Shaping an antibody against bacterial steroid delta-isomerase

The site on bacterial steroid delta-isomerase poses a mixed chemical problem: oily phenylalanine, methionine and aliphatic side chains lie among charged groups, largely on loops. An antibody must cover the nonpolar surface without leaving polar atoms stranded, cut off from water and lacking a partner.

Target sequence: MPTHDQMVAAVHGYVNAFANNDPAAVAALFAPDATVEDPIGSPQHKGHDAILAFYTESMKTGAKLTLEGPIRTAGDYAAFAFSVSLAFKDTARIDVIDTFRFNEDGKVVEMRAYFGPNNMQGM

Starting antibody Fv: VH: QVQLVQSGAEVKKPGASVKVSCKGSGYIDIDLLEHWVRQAPGQRLEWIGEIFPALGVTRYNQKFKGRVTLTVDISASTAYMELSSLRSEDTAVYYCARNDEETNVASIWGQGTLVTVSS VL: DVVMTQSPLSLPVTPGEPASISCRSSQSLLLIKGYSMLNWYLQKPGQSPQLLIYGASLRASGVPDRFSGSGSGTDFTLKISRVEAEDVGVYYCMQNWDEQSTFGQGTKVEIK

The predicted pose of the binder on its target:
Amino acid sequence: MPTHDQMVAAVHGYVNAFANNDPAAVAALFAPDATVEDPIGSPQHKGHDAILAFYTESMKTGAKLTLEGPIRTAGDYAAFAFSVSLAFKDTARIDVIDTFRFNEDGKVVEMRAYFGPNNMQGM
Amino acid sequence: QVQLVQSGAEVKKPGASVKVSCKGSGYIDIDLLEHWVRQAPGQRLEWIGEIFPALGVTRYNQKFKGRVTLTVDISASTAYMELSSLRSEDTAVYYCARNDEETNVASIWGQGTLVTVSS
Amino acid sequence: DVVMTQSPLSLPVTPGEPASISCRSSQSLLLIKGYSMLNWYLQKPGQSPQLLIYGASLRASGVPDRFSGSGSGTDFTLKISRVEAEDVGVYYCMQNWDEQSTFGQGTKVEIK
Repeated sequence: MPTHDQMVAAVHGYVNAFANNDPAAVAALFAPDATVEDPIGSPQHKGHDAILAFYTESMKTGAKLTLEGPIRTAGDYAAFAFSVSLAFKDTARIDVIDTFRFNEDGKVVEMRAYFGPNNMQGM
Repeated sequence: QVQLVQSGAEVKKPGASVKVSCKGSGYIDIDLLEHWVRQAPGQRLEWIGEIFPALGVTRYNQKFKGRVTLTVDISASTAYMELSSLRSEDTAVYYCARNDEETNVASIWGQGTLVTVSS
Repeated sequence: DVVMTQSPLSLPVTPGEPASISCRSSQSLLLIKGYSMLNWYLQKPGQSPQLLIYGASLRASGVPDRFSGSGSGTDFTLKISRVEAEDVGVYYCMQNWDEQSTFGQGTKVEIK
């Protein structure tokens, strides 16, 4: 059973992995059969190798995440808002909401990112 | 819908400068980029540069290094591109463009300004 | 610089038939959140460019649904399911991933 504290720690782990440019730390948050849909409506990345490859490529932009408000949890879900800055384009800001669904071992089994072009500035 | 209206055609000699204006029918959103793009006869579109009014940040295509200056007069809803030390290969149609909030890419374009550089 | 390569450069079409244009980037245009910074423009004869597709697959407001974009990373495709006479012009892909935006060579679509 995921606890509130486990879910909050996973969210902070996700944010800190971007701060440290550490895609392996992101991938370690996920269960072996997990999915990432980022943004919503795009093709999913399934399984450890695909998720690691996705975040390895994504972090080449020098992205950093700043949490915006409290992390919400309910049942086995966490939802959190954050903004993204990009090292290669310092005028850019992307406002995102992520959701994580957890398994009983506290690993993320489903990640979905909610943003579109109207959430992007300075691009 | 916002419209961008550019200044009229220019004929210049090599070594001169040109300043093209781009007036918007609506309010300038300082959080949206303003772009300049040109097209020489029979050639592809070529990005010249952009300005982010909120931060006063400009970015230029390195091809034009030192010859192009982009400015915005927010109160007049007008963007400007000045290109100096003109050469015959600068003969082109020059476009201004603005991001819109929904797409956040260059989606609103001026009618174009022909600049002819000839001896 | 990010080089954008279009294929074909000339595309004669019969009205009512499908058309397909390829665009390849010299490097990935993938944003860290799975969003590709690849846009498609149409420049009709004597007109300014107009935005068709942004984010590789999103249609701009007012663009007919016969236009669709696909692809991710480095390889992108614009499709017109049923070409109409008003679709003639030069199609450009453009990347805004890098600080210096770049366009493809253009694909001239014309009625044969």

Residues are numbered sequentially along each chain, not by an antibody convention. At the start, light-chain CDR-L1 reaches target D38, I94, F115 and M120, CDR-L3 meets target F88 and K89, and heavy-chain CDR-H2 covers target D90 and T91. Each variant is made from, and compared with, the best design so far, called the incumbent. All structures and binding effects here are computed rather than measured, and may be mistaken.

1. Light-chain N96S, in CDR-L3, leaves predicted binding about the same. The asparagine uses its backbone to hydrogen-bond with target K89. Serine has the same backbone atoms, which may explain the tolerance, although its placement is uncertain. The starting design remains the incumbent.

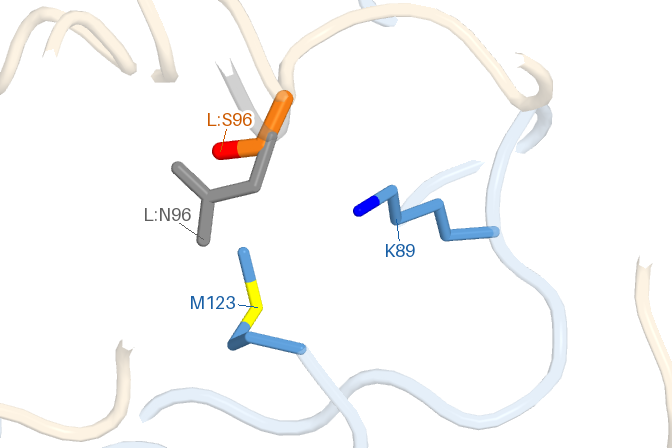
Light-chain N96S near target K89 and M123, with the old side chain gray, the new one orange and target residues blue, as in all close-ups. The close-ups each come from a single predicted structure, whose polar contacts are dashed; the text counts only contacts that most of the models share.

2. Light-chain K33Y in CDR-L1 and W97L in CDR-L3 together make little difference to predicted binding. Tyrosine keeps the lysine's packing against target D38 and F115, but gives up a hydrogen bond to target Y14 and salt bridges to target D38 and D98. Leucine, like tryptophan, rests on target F88. The lysine's polar bonds may be worth little after the cost of shedding water, or the edits may offset each other. Neither is kept.

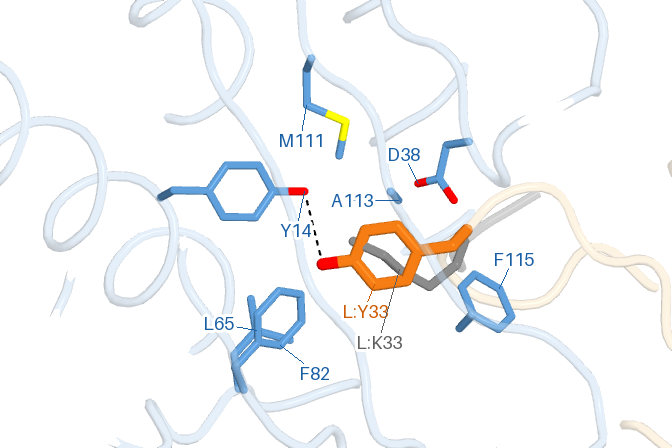
Light-chain K33Y among target residues including Y14, D38 and F115.

3. With heavy-chain F52Y in CDR-H2 and light-chain I32V in CDR-L1, predicted binding is essentially level. The heavy-chain ring retains target T91 but loses G122, while the shortened light-chain side chain trades target A63 for F115. Contacts move without evident profit, and the incumbent stays.

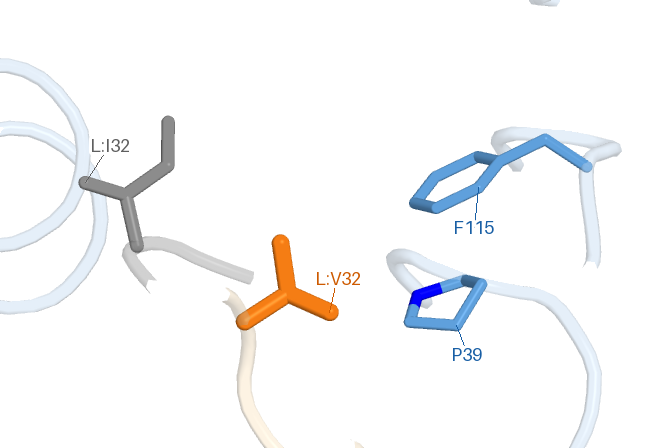
Light-chain I32V near target P39 and F115, with the old binder superimposed on the new pose.

4. Light-chain G34A, in CDR-L1, is predicted to neither boost nor diminish binding appreciably. Glycine makes a backbone-to-backbone hydrogen bond with target D38, and the alanine is too uncertainly placed to tell whether that survives an added methyl group. The edit is dropped.

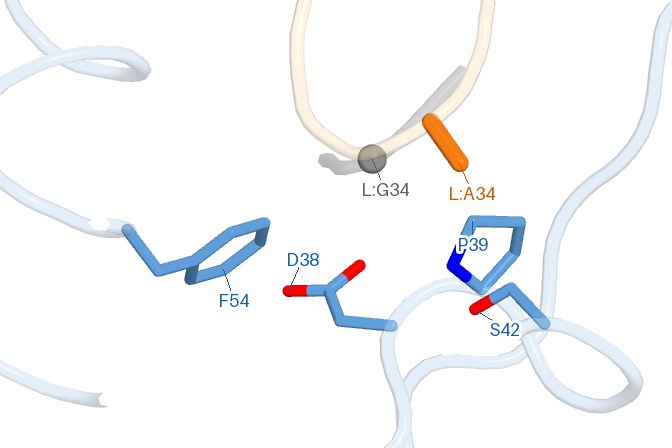
Light-chain G34A beside target D38, P39, S42 and F54.

5. Heavy-chain N104L in CDR-H3 with light-chain I32L gives a poorer predicted binder. In the incumbent, the asparagine hydrogen-bonds to the backbone of target M120 and the isoleucine touches target A63. A leucine side chain cannot make that bond, but neither new residue is reliably positioned, so the cause is unresolved. Both edits are discarded.

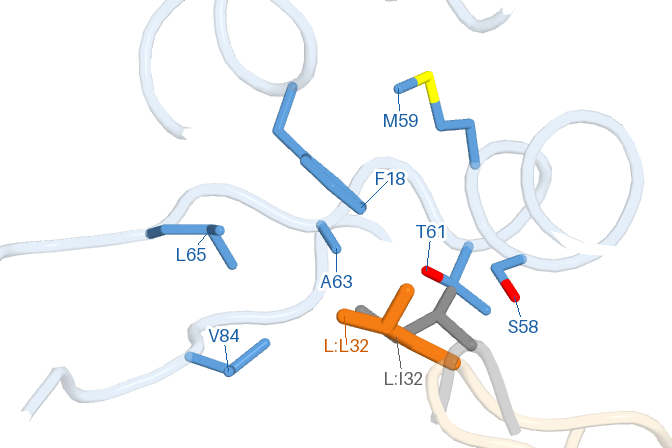
Light-chain I32L among target residues including S58, T61, A63 and V84.

6. Light-chain G34D, joined by W97Y and D98Y in CDR-L3, has no clear effect on predicted binding. The original residues supply, respectively, the backbone bond to target D38, packing against F88 and a glancing contact with K89. The model leaves their replacements' contacts unsettled, and the incumbent stands.

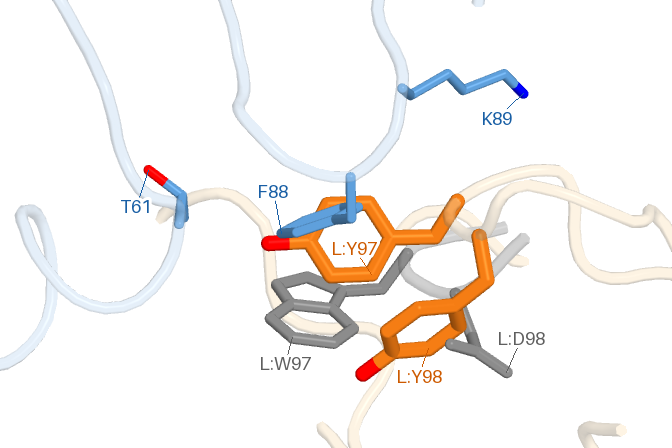
Light-chain W97Y and D98Y near target T61, F88 and K89.

7. Heavy-chain E101T and N104S in CDR-H3, with light-chain G34S, are predicted to boost binding. Heavy-chain S104 keeps the hydrogen bond to the backbone of target M120, adds one to that of P117 and packs against M120. Heavy-chain T101, like the glutamate, only grazes target P117 and N118. Light-chain S34 loses the bond to target D38 and brushes P39 and S42. Elsewhere, heavy-chain D31 gains contact with target Q121, and light-chain I32 and M37 with target P39 and F88, respectively. A closer fit of the smaller heavy-chain residue 104 is a plausible cause, though no edit is isolated. All three enter the new incumbent.

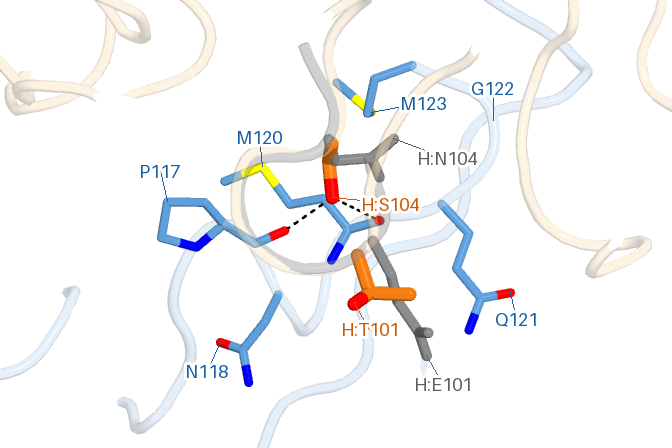
Heavy-chain N104S and E101T beside target residues including P117, N118 and M120.

8. The variant carrying heavy-chain F52Y and light-chain K33G is a better predicted binder. Tyrosine covers target T91 and G122 as phenylalanine does. The lysine, which in this incumbent rests on target H45, gives way to a glycine that skims D38, P39, F54 and S58. Light-chain S34 recovers the backbone bond with target D38, and light-chain I32 moves from target P39 to V84, while heavy-chain R59 and S104 lose some packing. Removing the long side chain may let CDR-L1 settle, though the new hydroxyl could also contribute. Both edits are carried forward.

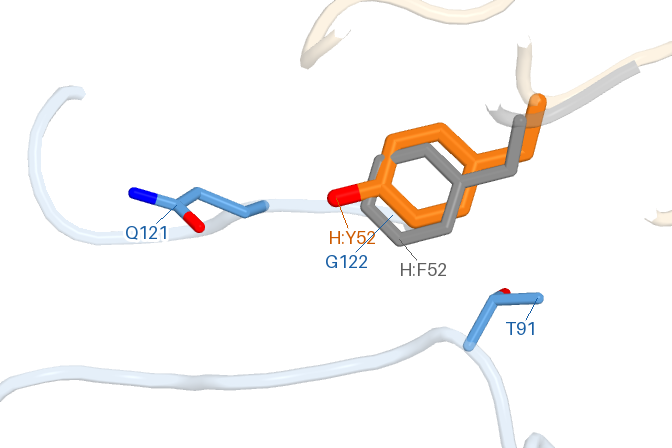
Heavy-chain F52Y near target T91, Q121 and G122.

9. Light-chain Y35V in CDR-L1, Y54V in the framework and E99M in CDR-L3 leave predicted binding roughly unchanged. Both tyrosines lie against target P117, and the first also against M120. Light-chain V35 turns to target P39 and F115, while light-chain V54 has no lasting contact. The methionine packs against target F88, which the glutamate only grazes. Gains and losses may balance, and the edits are not retained.

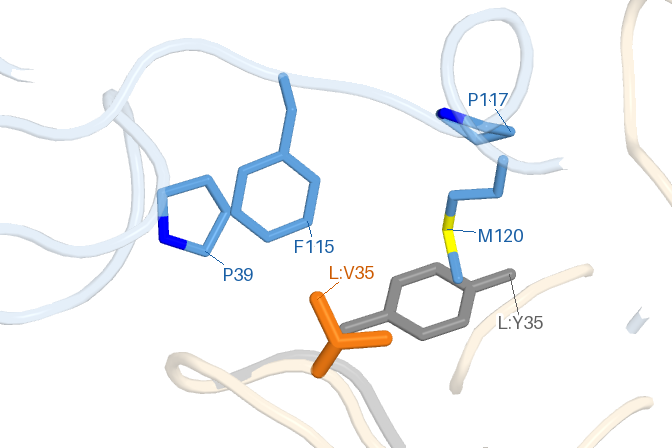
Light-chain Y35V among target P39, F115, P117 and M120.

10. Light-chain W97L, on its own, yields a better predicted binder and becomes part of the incumbent. Both side chains pack against target F88, so the contacts do not explain the gain, though leucine may fit there more easily. The same edit appears in the neutral variant 2, suggesting that a partner edit or a different background can hide a benefit.

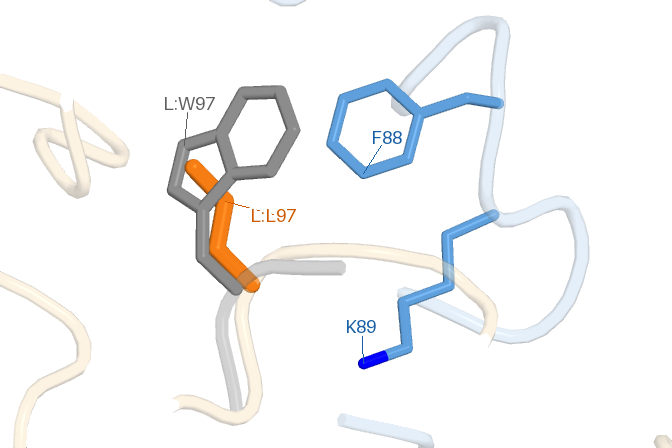
Light-chain W97L beside target F88 and K89.

11. Light-chain S28Y, G33L and S34R, all in CDR-L1, are predicted to diminish binding sharply. In the incumbent, light-chain S28 hydrogen-bonds to target E57 and light-chain S34 to the backbone of target D38, with the glycine close by. None of the replacements can be placed with confidence. Enlarging three small residues probably crowds the loop and disrupts those bonds. The incumbent is unchanged.

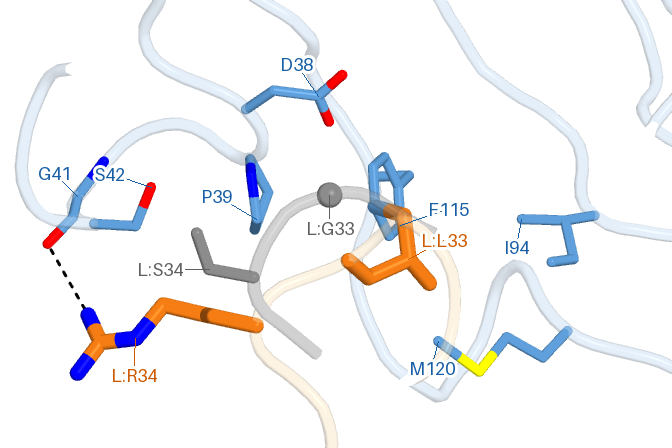
Light-chain S34R and G33L near target residues including D38, P39, S42 and F115.

12. Heavy-chain S104A with light-chain L31V, in CDR-L1, makes a better predicted binder. Alanine exchanges the serine's hydrogen bond to target M120 for packing against P117. Valine keeps only target I94 of the leucine's partners, releasing L86, M120 and M123, while light-chain M37 gains target M120. Smaller side chains may let the surfaces seat more comfortably, although the credit cannot be divided. This variant is the new incumbent.

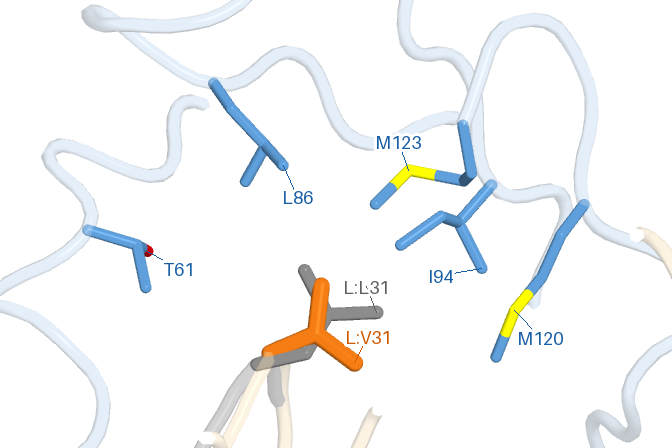
Light-chain L31V among target T61, L86, I94, M120 and M123.

13. Combining heavy-chain T103Y in CDR-H3 with light-chain G33F produces a far poorer predicted binder. Heavy-chain residue 103 only brushes target P117 in either form. The phenylalanine goes well beyond the glycine's faint contacts, packing against target D38, F82, V84, V96 and F115. However, light-chain I32 shifts from target I94 and F115 to S58 and A63, and light-chain M37 loses target M120. The ring may displace its neighbour and screen acidic target D38 from water, so extra packing need not pay. Both edits are rejected.

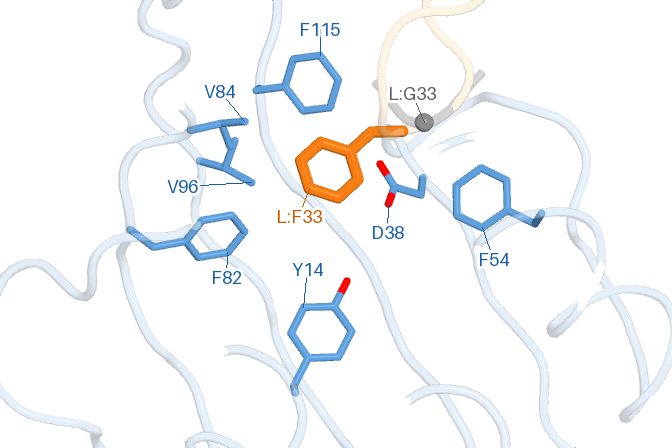
Light-chain G33F among target residues including D38, F82, V84, V96 and F115.

14. After light-chain S34D, predicted binding is much as before. Aspartate preserves the backbone-to-backbone bond with target D38 and replaces the serine's additional bond there with one to target H45. Light-chain M37 loses target M120. The exchange appears about even, and serine stays.

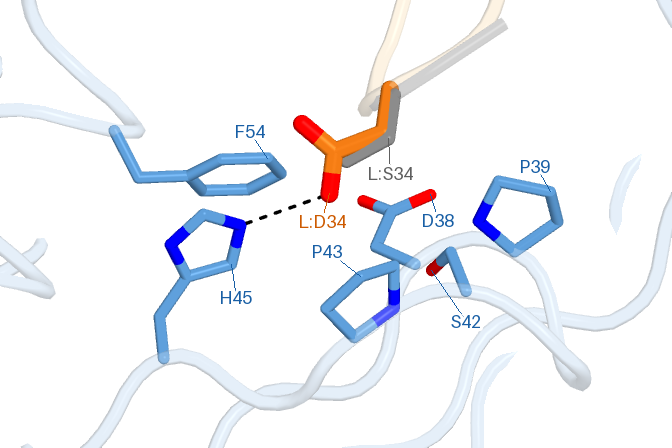
Light-chain S34D near target residues including D38, S42 and H45.

15. Heavy-chain Y52F and light-chain E99D are together predicted to diminish binding. Their own contacts do not explain it: the ring still covers target T91 and G122, and the acid still grazes F88. Nearby, target K89 loses its hydrogen bond to the backbone of light-chain D98 and gains a salt bridge with heavy-chain E50, but comes close to positively charged heavy-chain R59. Light-chain M37 also loses target M120. These indirect changes may account for the cost, and neither edit is kept.

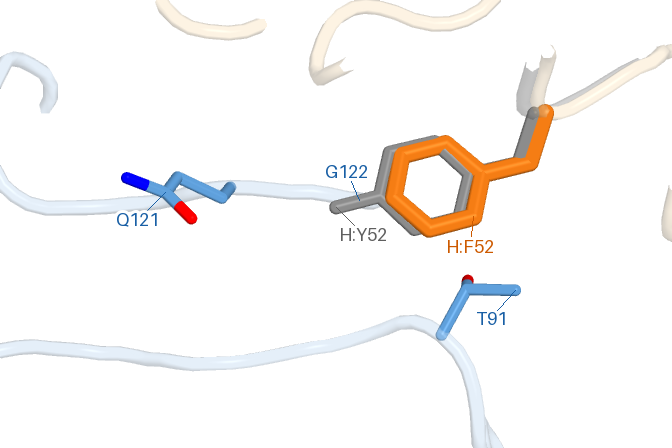
Heavy-chain Y52F near target T91, Q121 and G122.

The best design overall is variant 12, a far better predicted binder than the start, with a confidently modelled interface. It carries heavy-chain F52Y, E101T and N104A, and light-chain L31V, K33G, G34S and W97L.

Final antibody Fv: VH: QVQLVQSGAEVKKPGASVKVSCKGSGYIDIDLLEHWVRQAPGQRLEWIGEIYPALGVTRYNQKFKGRVTLTVDISASTAYMELSSLRSEDTAVYYCARNDTETAVASIWGQGTLVTVSS VL: DVVMTQSPLSLPVTPGEPASISCRSSQSLLVIGSYSMLNWYLQKPGQSPQLLIYGASLRASGVPDRFSGSGSGTDFTLKISRVEAEDVGVYYCMQNLDEQSTFGQGTKVEIK

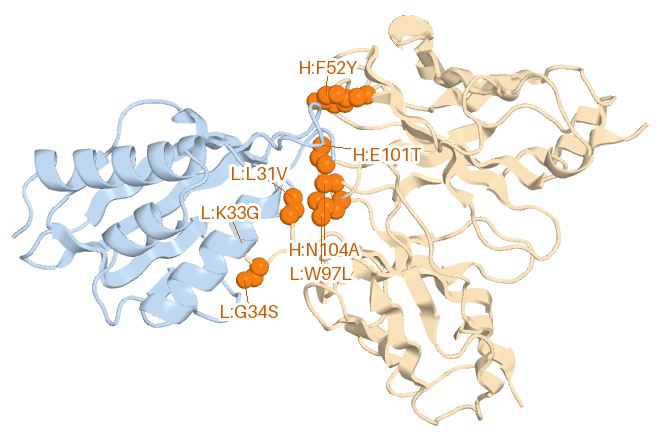
The whole final complex, with the target pale blue, the binder pale orange and side chains that differ from the start as orange spheres.

The predictions favor an interface centred on light-chain CDR-L1. There, aliphatic V31 and I32 meet target I94, with the isoleucine also reaching V84 and F115, while light-chain Y35 and M37 cover target F115, P117, M120 and M123. Glycine is favored at light-chain 33, and small polar residues at 28 and 34 bond to target E57 and the D38 backbone. In CDR-L3, leucine at light-chain 97 suits target F88, the only gain traced to a single edit, and the surrounding backbone holds target K89.

On the heavy chain, the favored combination is tyrosine at 52 against target T91 and G122, arginine at 59 paired with target D90, and a small residue at 104 beside target P117. Although the evidence comes from combined edits, the predictions argue against bulk in place of light-chain G33 or at heavy-chain 104, and against changes that push target K89 toward another positive charge.